User: The target is a response regulator from Vibrionaceae, possibly just one domain of it.

Target sequence: MRRQQRINSDIYQSISRTDVTQFTVVEVRNSILEISDMYGNKNTARLFVARQIQVLENAGFIKSELIGHKKHYSKTEKFVLSNFKLIQKKKRTKTTPSSKDKQQKPISIDLENEKTGIEAELAITLAEVDEYKILMMRSRELKKLLKPSYSVTTQKAAVLMAKLNVWSNAIELIKHSRSAAC

Starting nanobody sequence: EVQLVESGGGLVRAGGSLRLSCAASLRFISFFVEAMGWFRQDPGKEREFVAAIRWIGGSTSYPDSVKGRFTISKDNARNAVYLQMNNLKPEDTAVYYCAVSPFGIDDPDDYFYWGQGTQVTVSS

Modelled complex:
């Protein structure tokens, strides 16, 4: 008996049509932002989509190919043959808890808050990497002068990506542990 | 911090073969790596492009001087590249450097991280 794989409904609608043979993270992001305001800005939504796509790739439902400088994804036979459980993303647009929370916060809430901070810092750092590349491609002199700064900034981005992966994995493991116990 | 360690150099007779290896400590910056490659240099001369392989996709590039004799390959899991050098000639004598580029494939100015080099000497 097959267990039903979960997928974000907006991402599924974006990629599941038979006329969609290849897609990128940015194309899926643009598609879900066109139909929903629940995913935040372009940068936040891109990170959300990238993570969802990575889960699908790790599970064998999609595969990647580098075309030029961008990863392109395509659906595998496993994707086509699978029955997915569609999950809608729910977020309150102006949510603060109106009732006071006087209980201890679970560790998962702390990890999610920390993850949000890591995402924000990563977004800024990736933008800095892009700006360095733009300057360095304009001039051989600038390329030489900016090499150390570019290297430091890419190392910072790499560290932030690693932290994000660890925090995301920890959050997922806590969720699965609590589900299994219940 | 990126570190590159070359090995496999040495002395060989003309017509012989050598296999160079380069192990890279890329850690999490592998996401920003465009290519890894090999360059060579005689004292007092400019570094010469020898071979490069695109880190994603695995396409390769060689100058005419080594095409057909040298083959570059990679192991992404080990962050390593290899250069198989066949039918070696005395003009192949040089210090061979492993390098990592976040930008292009063929231009040494695009390579930001360099190894210490390994000597290859081809005797007549």
């Amino acid at each position: 008996m097959r267990r039903q794989q979960r997928i974000n409904s907006d991402i599924y609608q974006s990629i599941s049509r038979t006329d969609v043979t290849q897609f990128t993270v940015v194309e899926v992001r643009n598609s879900i932002l066109e139909i929903s305001d629940m995913y935040g800005n372009k940068n936040t939504a891109r990170l959300f989509v990238a993570r969802q796509i990575q889960v699908l790739e790790n599970a064998g439902f999609i595969k990647s190919e580098l075309i030029g400088h961008k990863k392109h994804y395509s659906k595998t036979e496993k994707f086509v043959l699978s029955n997915f459980k569609l999950i809608q993303k729910k977020k309150r647009t102006k949510t603060t808890p109106s009732s006071k929370d006087k209980q201890q916060k679970p560790i998962s809430i702390d990890l999610e808050n920390e993850k949000t901070g890591i995402e924000a810092e990563l977004a800024i750092t990736l933008a800095e990497v892009d700006e360095y590349k733009i300057l360095m491609m304009r001039s051989r002199e600038l390329k030489k002068l900016l090499k150390p700064s570019y290297s430091v900034t890419t190392q910072k981005a790499a560290v932030l990506m690693a932290k994000l992966n660890v925090w995301s994995n920890a959050i997922e493991l806590i969720k699965h542990s609590r589900s299994a116990a219940c | 911090e990126v570190q590159l360690v070359e090995s496999g150099g040495g002395l060989v007779r003309a017509g012989g073969s050598l296999r160079l290896s380069c192990a890279a400590s890329l850690r999490f910056i592998s996401f920003f790596v465009e290519a890894m490659g090999w360059f060579r240099q005689d004292p007092g001369k400019e570094r010469e492009f020898v071979a490069a392989i695109r880190w994603i996709g695995g396409s390769t590039s060689y100058p005419d001087s080594v095409k057909g004799r040298f083959t570059i390959s990679k192991d992404n899991a080990r962050n390593a590249v290899y250069l198989q050098m066949n039918n070696l000639k005395p003009e192949d004598t040089a210090v061979y450097y492993c390098a990592v580029s976040p930008f292009g494939i063929d231009d040494p100015d695009d390579y930001f991280y360099w190894g210490q080099g390994t000597q290859v000497t081809v005797s007549s």

Reply: Every structure and outcome here is computed, and none comes from a binding measurement.

User: Numbering each chain sequentially, what does F28K+F112Y do to the nanobody?

Reply: It is predicted to be deleterious. Neither the starting nanobody nor this candidate has a reliably modelled pose, so contacts cannot explain the result. The start remains the parent sequence.

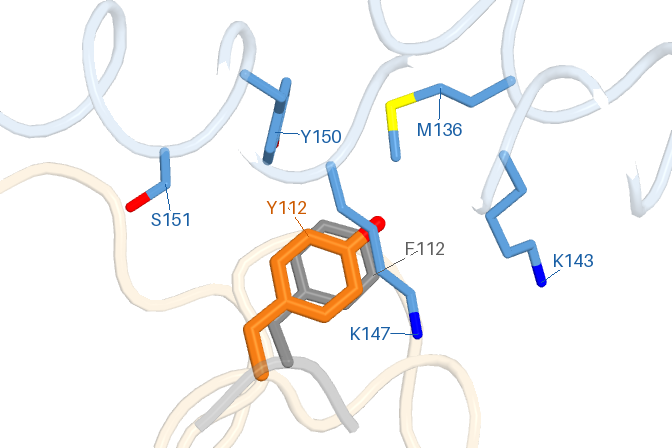
F112Y near target M136, K143, K147, Y150 and S151, with the old side chain gray, the new one orange and target residues blue. Each close-up shows one of several predicted models, with close polar atoms joined by dashes; the text follows the consensus of the predictions, so the two can differ.

User: What about E34D in CDR1?

Reply: The predicted effect is neutral. The acidic side chain becomes shorter, but the binder's placement stays uncertain, and the substitution is not kept.

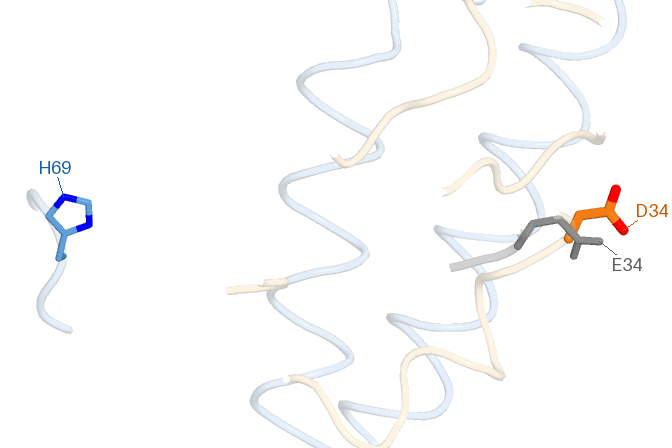
E34D with target H69.

User: And I56F in CDR2?

Reply: This is also predicted to be neutral. Trading a branched side chain for an aromatic ring leaves the pose unresolved and the parent sequence unchanged.

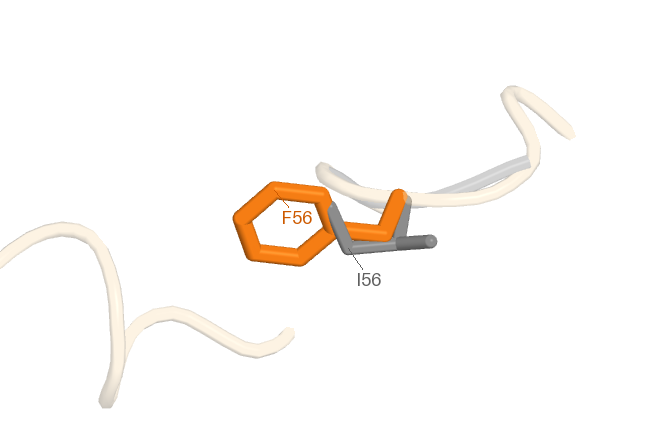
I56F, with the old binder laid onto the new pose and no target residue close enough to draw.

User: How does F28Y+I105P fare?

Reply: It is expected to help, and becomes the parent sequence. A credible pose emerges, with binder Y28 in CDR1 lying against target A158, M161 and A162, a nonpolar helical patch suited to a ring. P105 in CDR3 has no lasting target contact, though proline may restrain the loop. Either substitution could be responsible.

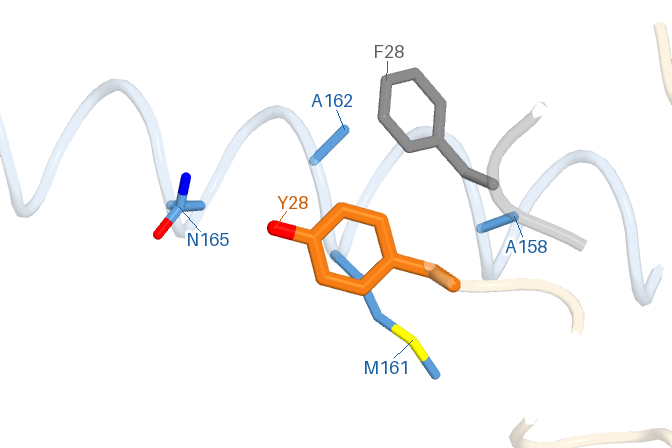
F28Y with target A158, M161, A162 and N165.

User: What happens with E34D+P102L+F112Y?

Reply: The candidate is predicted to boost binding greatly, and all three substitutions carry forward. Binder P102 had a backbone hydrogen bond to target K133 and touched Y150; L102 instead bonds to Y150 and rests against T154. Binder Y112 keeps the phenylalanine's contacts with target K147 and Y150 but trades M136 for S151, a polar neighbour that may suit its hydroxyl.

The salt bridges from binder E34 to target K133 and binder D109 to target R140 disappear. Meanwhile binder I29 reaches target Q155, F103 meets target K143, and D107 forms a salt bridge with that lysine. CDR3 seems to reseat itself, and no single substitution can be credited.

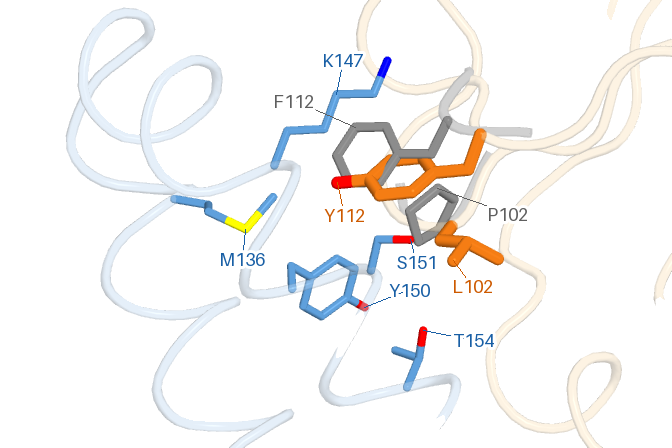
F112Y and P102L with target M136, K147, Y150, S151 and T154.

User: What is the effect of Y28M+D109T?

Reply: It is expected to hurt badly, so it is dropped. Binder M28 still touches target A158 and M161 but loses A162. T109 retains the backbone hydrogen bond to target K147, and binder Y112 gains a bond to that lysine's backbone. The cost may come from losing the broad ring, the negative charge near a lysine, or both.

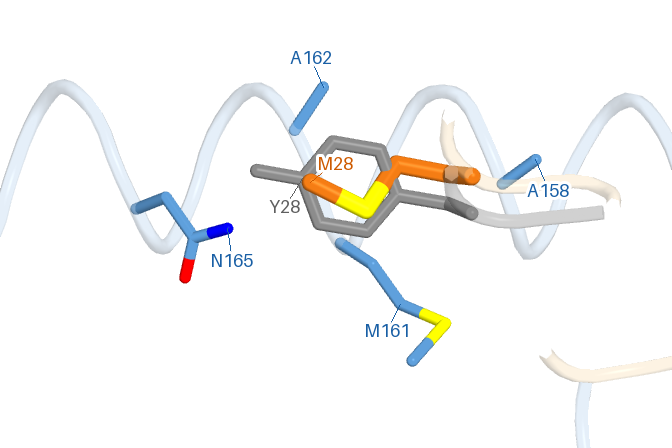
Y28M with target A158, M161, A162 and N165.

User: And I29F+Y112F?

Reply: This pair is predicted to diminish binding and is not kept. Binder F29 adds target T154 to the isoleucine's Q155 and A158, while F112 has the same partners as the tyrosine. Binder Y28 gains target N165, and Y113 bonds to target S151. However, binder L102 loses its hydrogen bond to target Y150, and F103 and D110 lose touch with target K143. The added contacts may come at the expense of CDR3's fit.

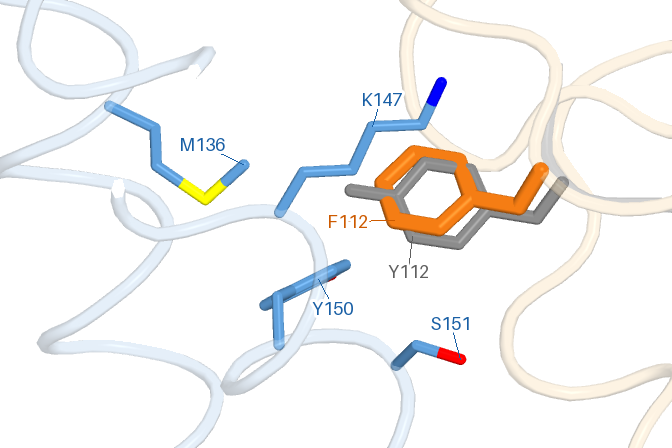
Y112F with target M136, K147, Y150 and S151.

User: What does D109S do alone?

Reply: It is expected to reduce affinity, so D109 stays. The serine preserves the backbone hydrogen bond to target K147 and even adds another bond to it. Those contacts do not explain the decline. Aspartate's charge may matter beside this lysine, which would also fit the candidate containing D109T.

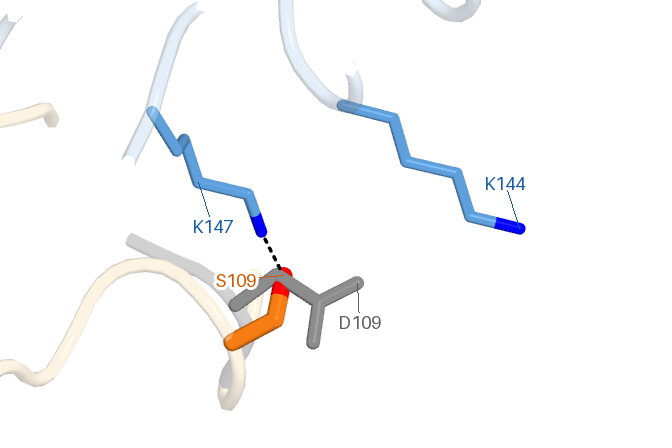
D109S with target K144 and K147.

User: How about I29F+F103V+Y112F?

Reply: The combination is predicted to be strongly deleterious and is discarded. Binder F29 again adds target T154, and F112 now picks up target M136. Binder F103 was nestled against target K133, M136, M137 and K143, whereas valine only grazes the first three and Y150. Since I29F+Y112F was less harmful, F103V appears to account for the extra loss. Valine is probably too short to cover the methionines and the lysines' hydrocarbon stems.

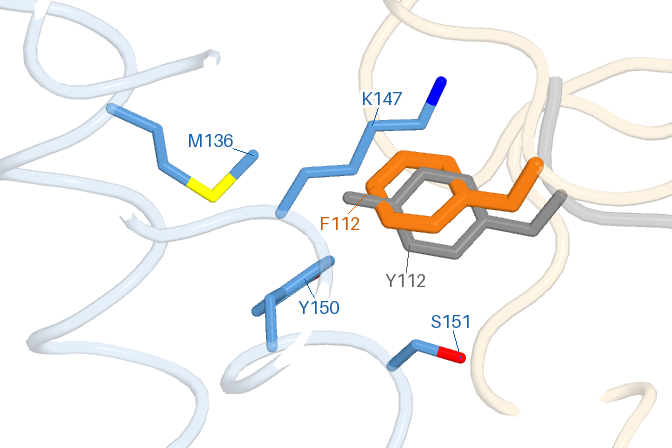
Y112F with target M136, K147, Y150 and S151.

User: What comes of F32Y+L102P?

Reply: A large drop in affinity is expected, and the parent sequence stands. Binder F32 sat among target L126, V129, T154, A157 and M161, and L102 engaged target Y150 and T154. The candidate has no dependable pose. A hydroxyl may be unwelcome in the largely nonpolar site around F32, but the return to proline could also contribute.

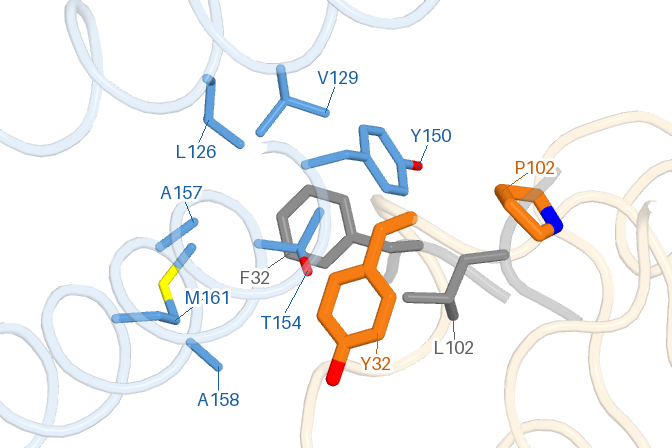
F32Y and L102P with target L126, V129, Y150, T154, A157, A158 and M161.

User: And I29L+F32Y+Y112I?

Reply: These are predicted to diminish binding sharply, and none is kept. The pose becomes uncertain, so it is unclear what replaces binder I29's contacts with target Q155 and A158, or Y112's with target K147, Y150 and S151. F32Y is shared with the previous candidate, which casts suspicion on it, although it never appears alone.

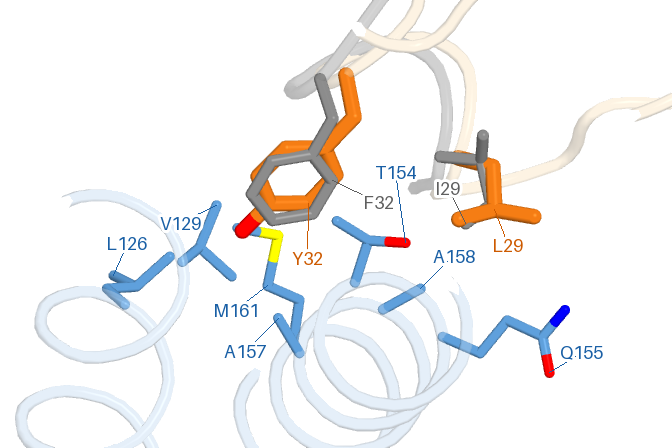
F32Y and I29L with target L126, V129, T154, Q155, A157, A158 and M161.

User: What does Y28V+Y111F give?

Reply: It is expected to hurt considerably and is set aside. No trustworthy pose remains. Binder Y28 covered target A158, M161 and A162, while Y111 only brushed target K147. That makes the missing ring at 28 the likelier cause, in line with the Y28M candidate, though neither isolates it.

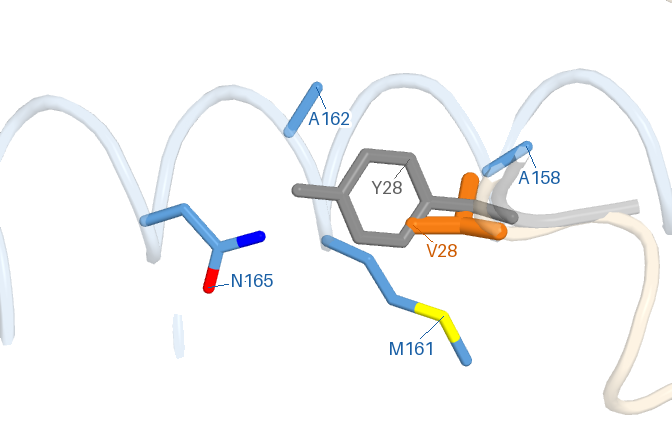
Y28V with target A158, M161, A162 and N165.

User: What about D107T?

Reply: It is expected to enhance affinity, and joins the parent sequence. Binder D107 had a salt bridge with target K143, and threonine makes no persistent target contact. Binder D106 takes over the salt bridge and G104 gains a backbone hydrogen bond to the same lysine, while L102 loses its bond to target Y150. Removing one charge from this acidic loop may let it settle more comfortably around K143.

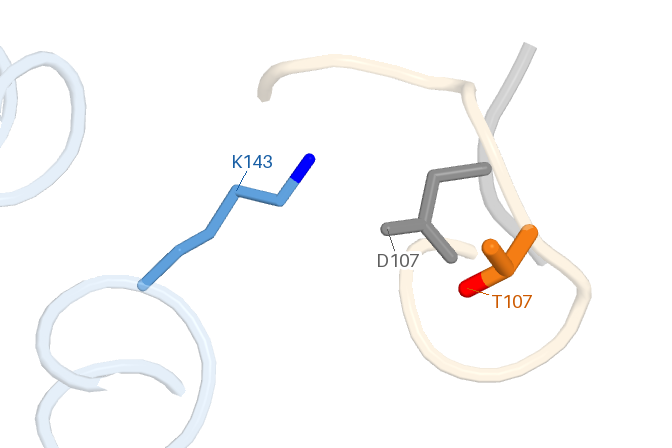
D107T with target K143.

User: How does F103V+D106S turn out?

Reply: The prediction is strongly deleterious, with no reliable pose, and the pair is dropped. It removes both the binder ring that lay against target K133, M136, M137 and K143 and the aspartate paired with K143. F103V already looked costly, so the share due to D106S is unknown.

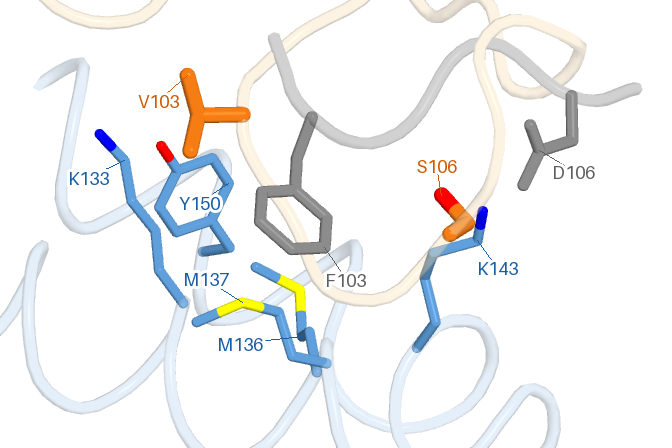
F103V and D106S with target K133, M136, M137, K143 and Y150, the variant laid onto the earlier design's pose.

User: And L102I?

Reply: It is predicted to diminish binding, so leucine stays. Isoleucine keeps the contacts with target Y150 and T154 and restores the backbone hydrogen bond to Y150, which binder F103 now touches too. The contacts give no reason for the loss. Branching closer to the backbone might strain the loop.

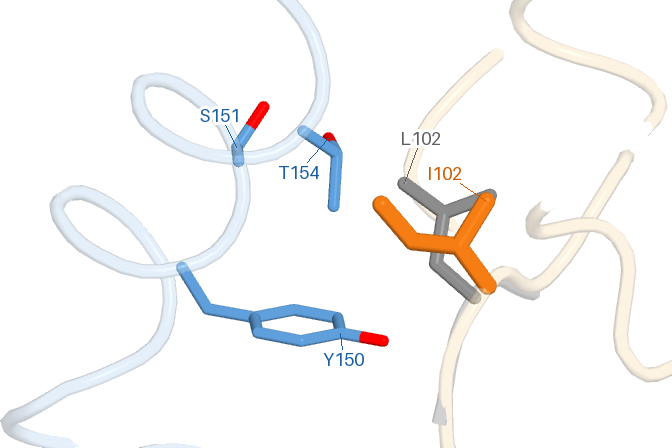
L102I with target Y150, S151 and T154.

User: What does F103S+Y113M do?

Reply: It is expected to reduce affinity greatly and is not kept. The binder can no longer be placed with confidence. Its Y113 only skimmed target S151 and Q155, so the likelier cause is replacing F103 with a small polar residue that cannot cover target M136 and M137.

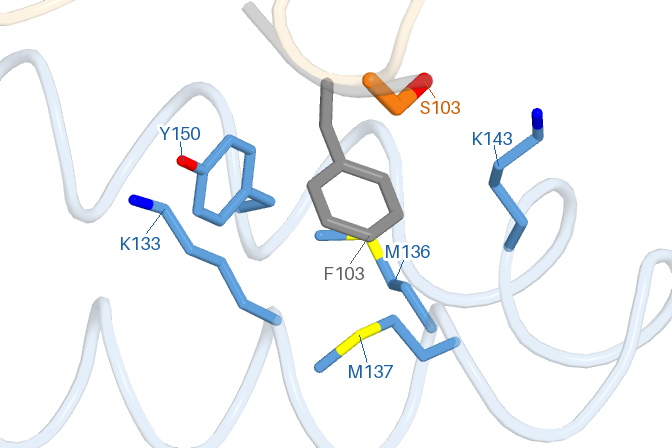
F103S with target K133, M136, M137, K143 and Y150, the variant laid onto the earlier design's pose.

User: Which design is best overall?

Reply: The one carrying F28Y+E34D+P102L+I105P+D107T+F112Y. It is predicted to bind far better than the start, with a confidently modelled interface.

Final sequence: EVQLVESGGGLVRAGGSLRLSCAASLRYISFFVDAMGWFRQDPGKEREFVAAIRWIGGSTSYPDSVKGRFTISKDNARNAVYLQMNNLKPEDTAVYYCAVSLFGPDTPDDYYYWGQGTQVTVSS

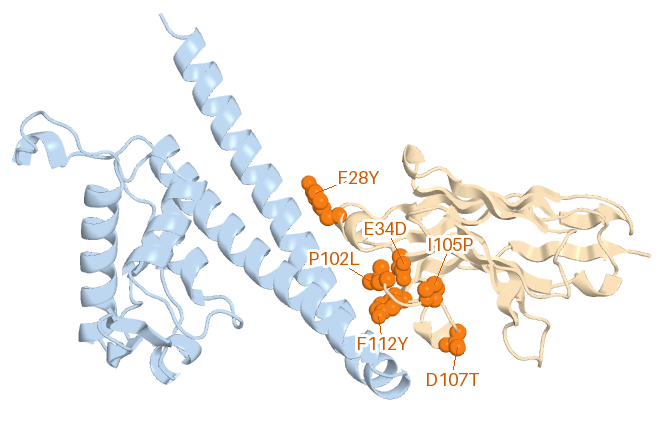
The whole final complex, with the target pale blue, the binder pale orange and side chains that differ from the start as orange spheres.

User: What does this target want from a binder?

Reply: The predictions favor nonpolar and aromatic side chains along its helices, with acidic residues near its lysines. In CDR1, binder Y28 covers target A158, M161 and A162, I29 meets Q155 and A158, F31 touches M161, and F32 occupies the site around L126 and V129.

In CDR3, they favor leucine at 102 against target Y150 and T154, a large hydrophobic ring at 103 over M136 and M137, and tyrosine at 112 beside K147, Y150 and S151. Binder D106 and D110 form salt bridges with target K143, supported by the G104 backbone, while the backbones of D109 and Y111 bond to target K147. At 107, threonine is preferred to another aspartate.

The predictions argue against shrinking F103, putting isoleucine at 102 or replacing D109 with a small neutral residue. Losing the ring at 28 or adding a hydroxyl at 32 also looks risky, though those changes only come in combinations. An extra contact or hydrogen bond is not enough by itself to improve predicted binding.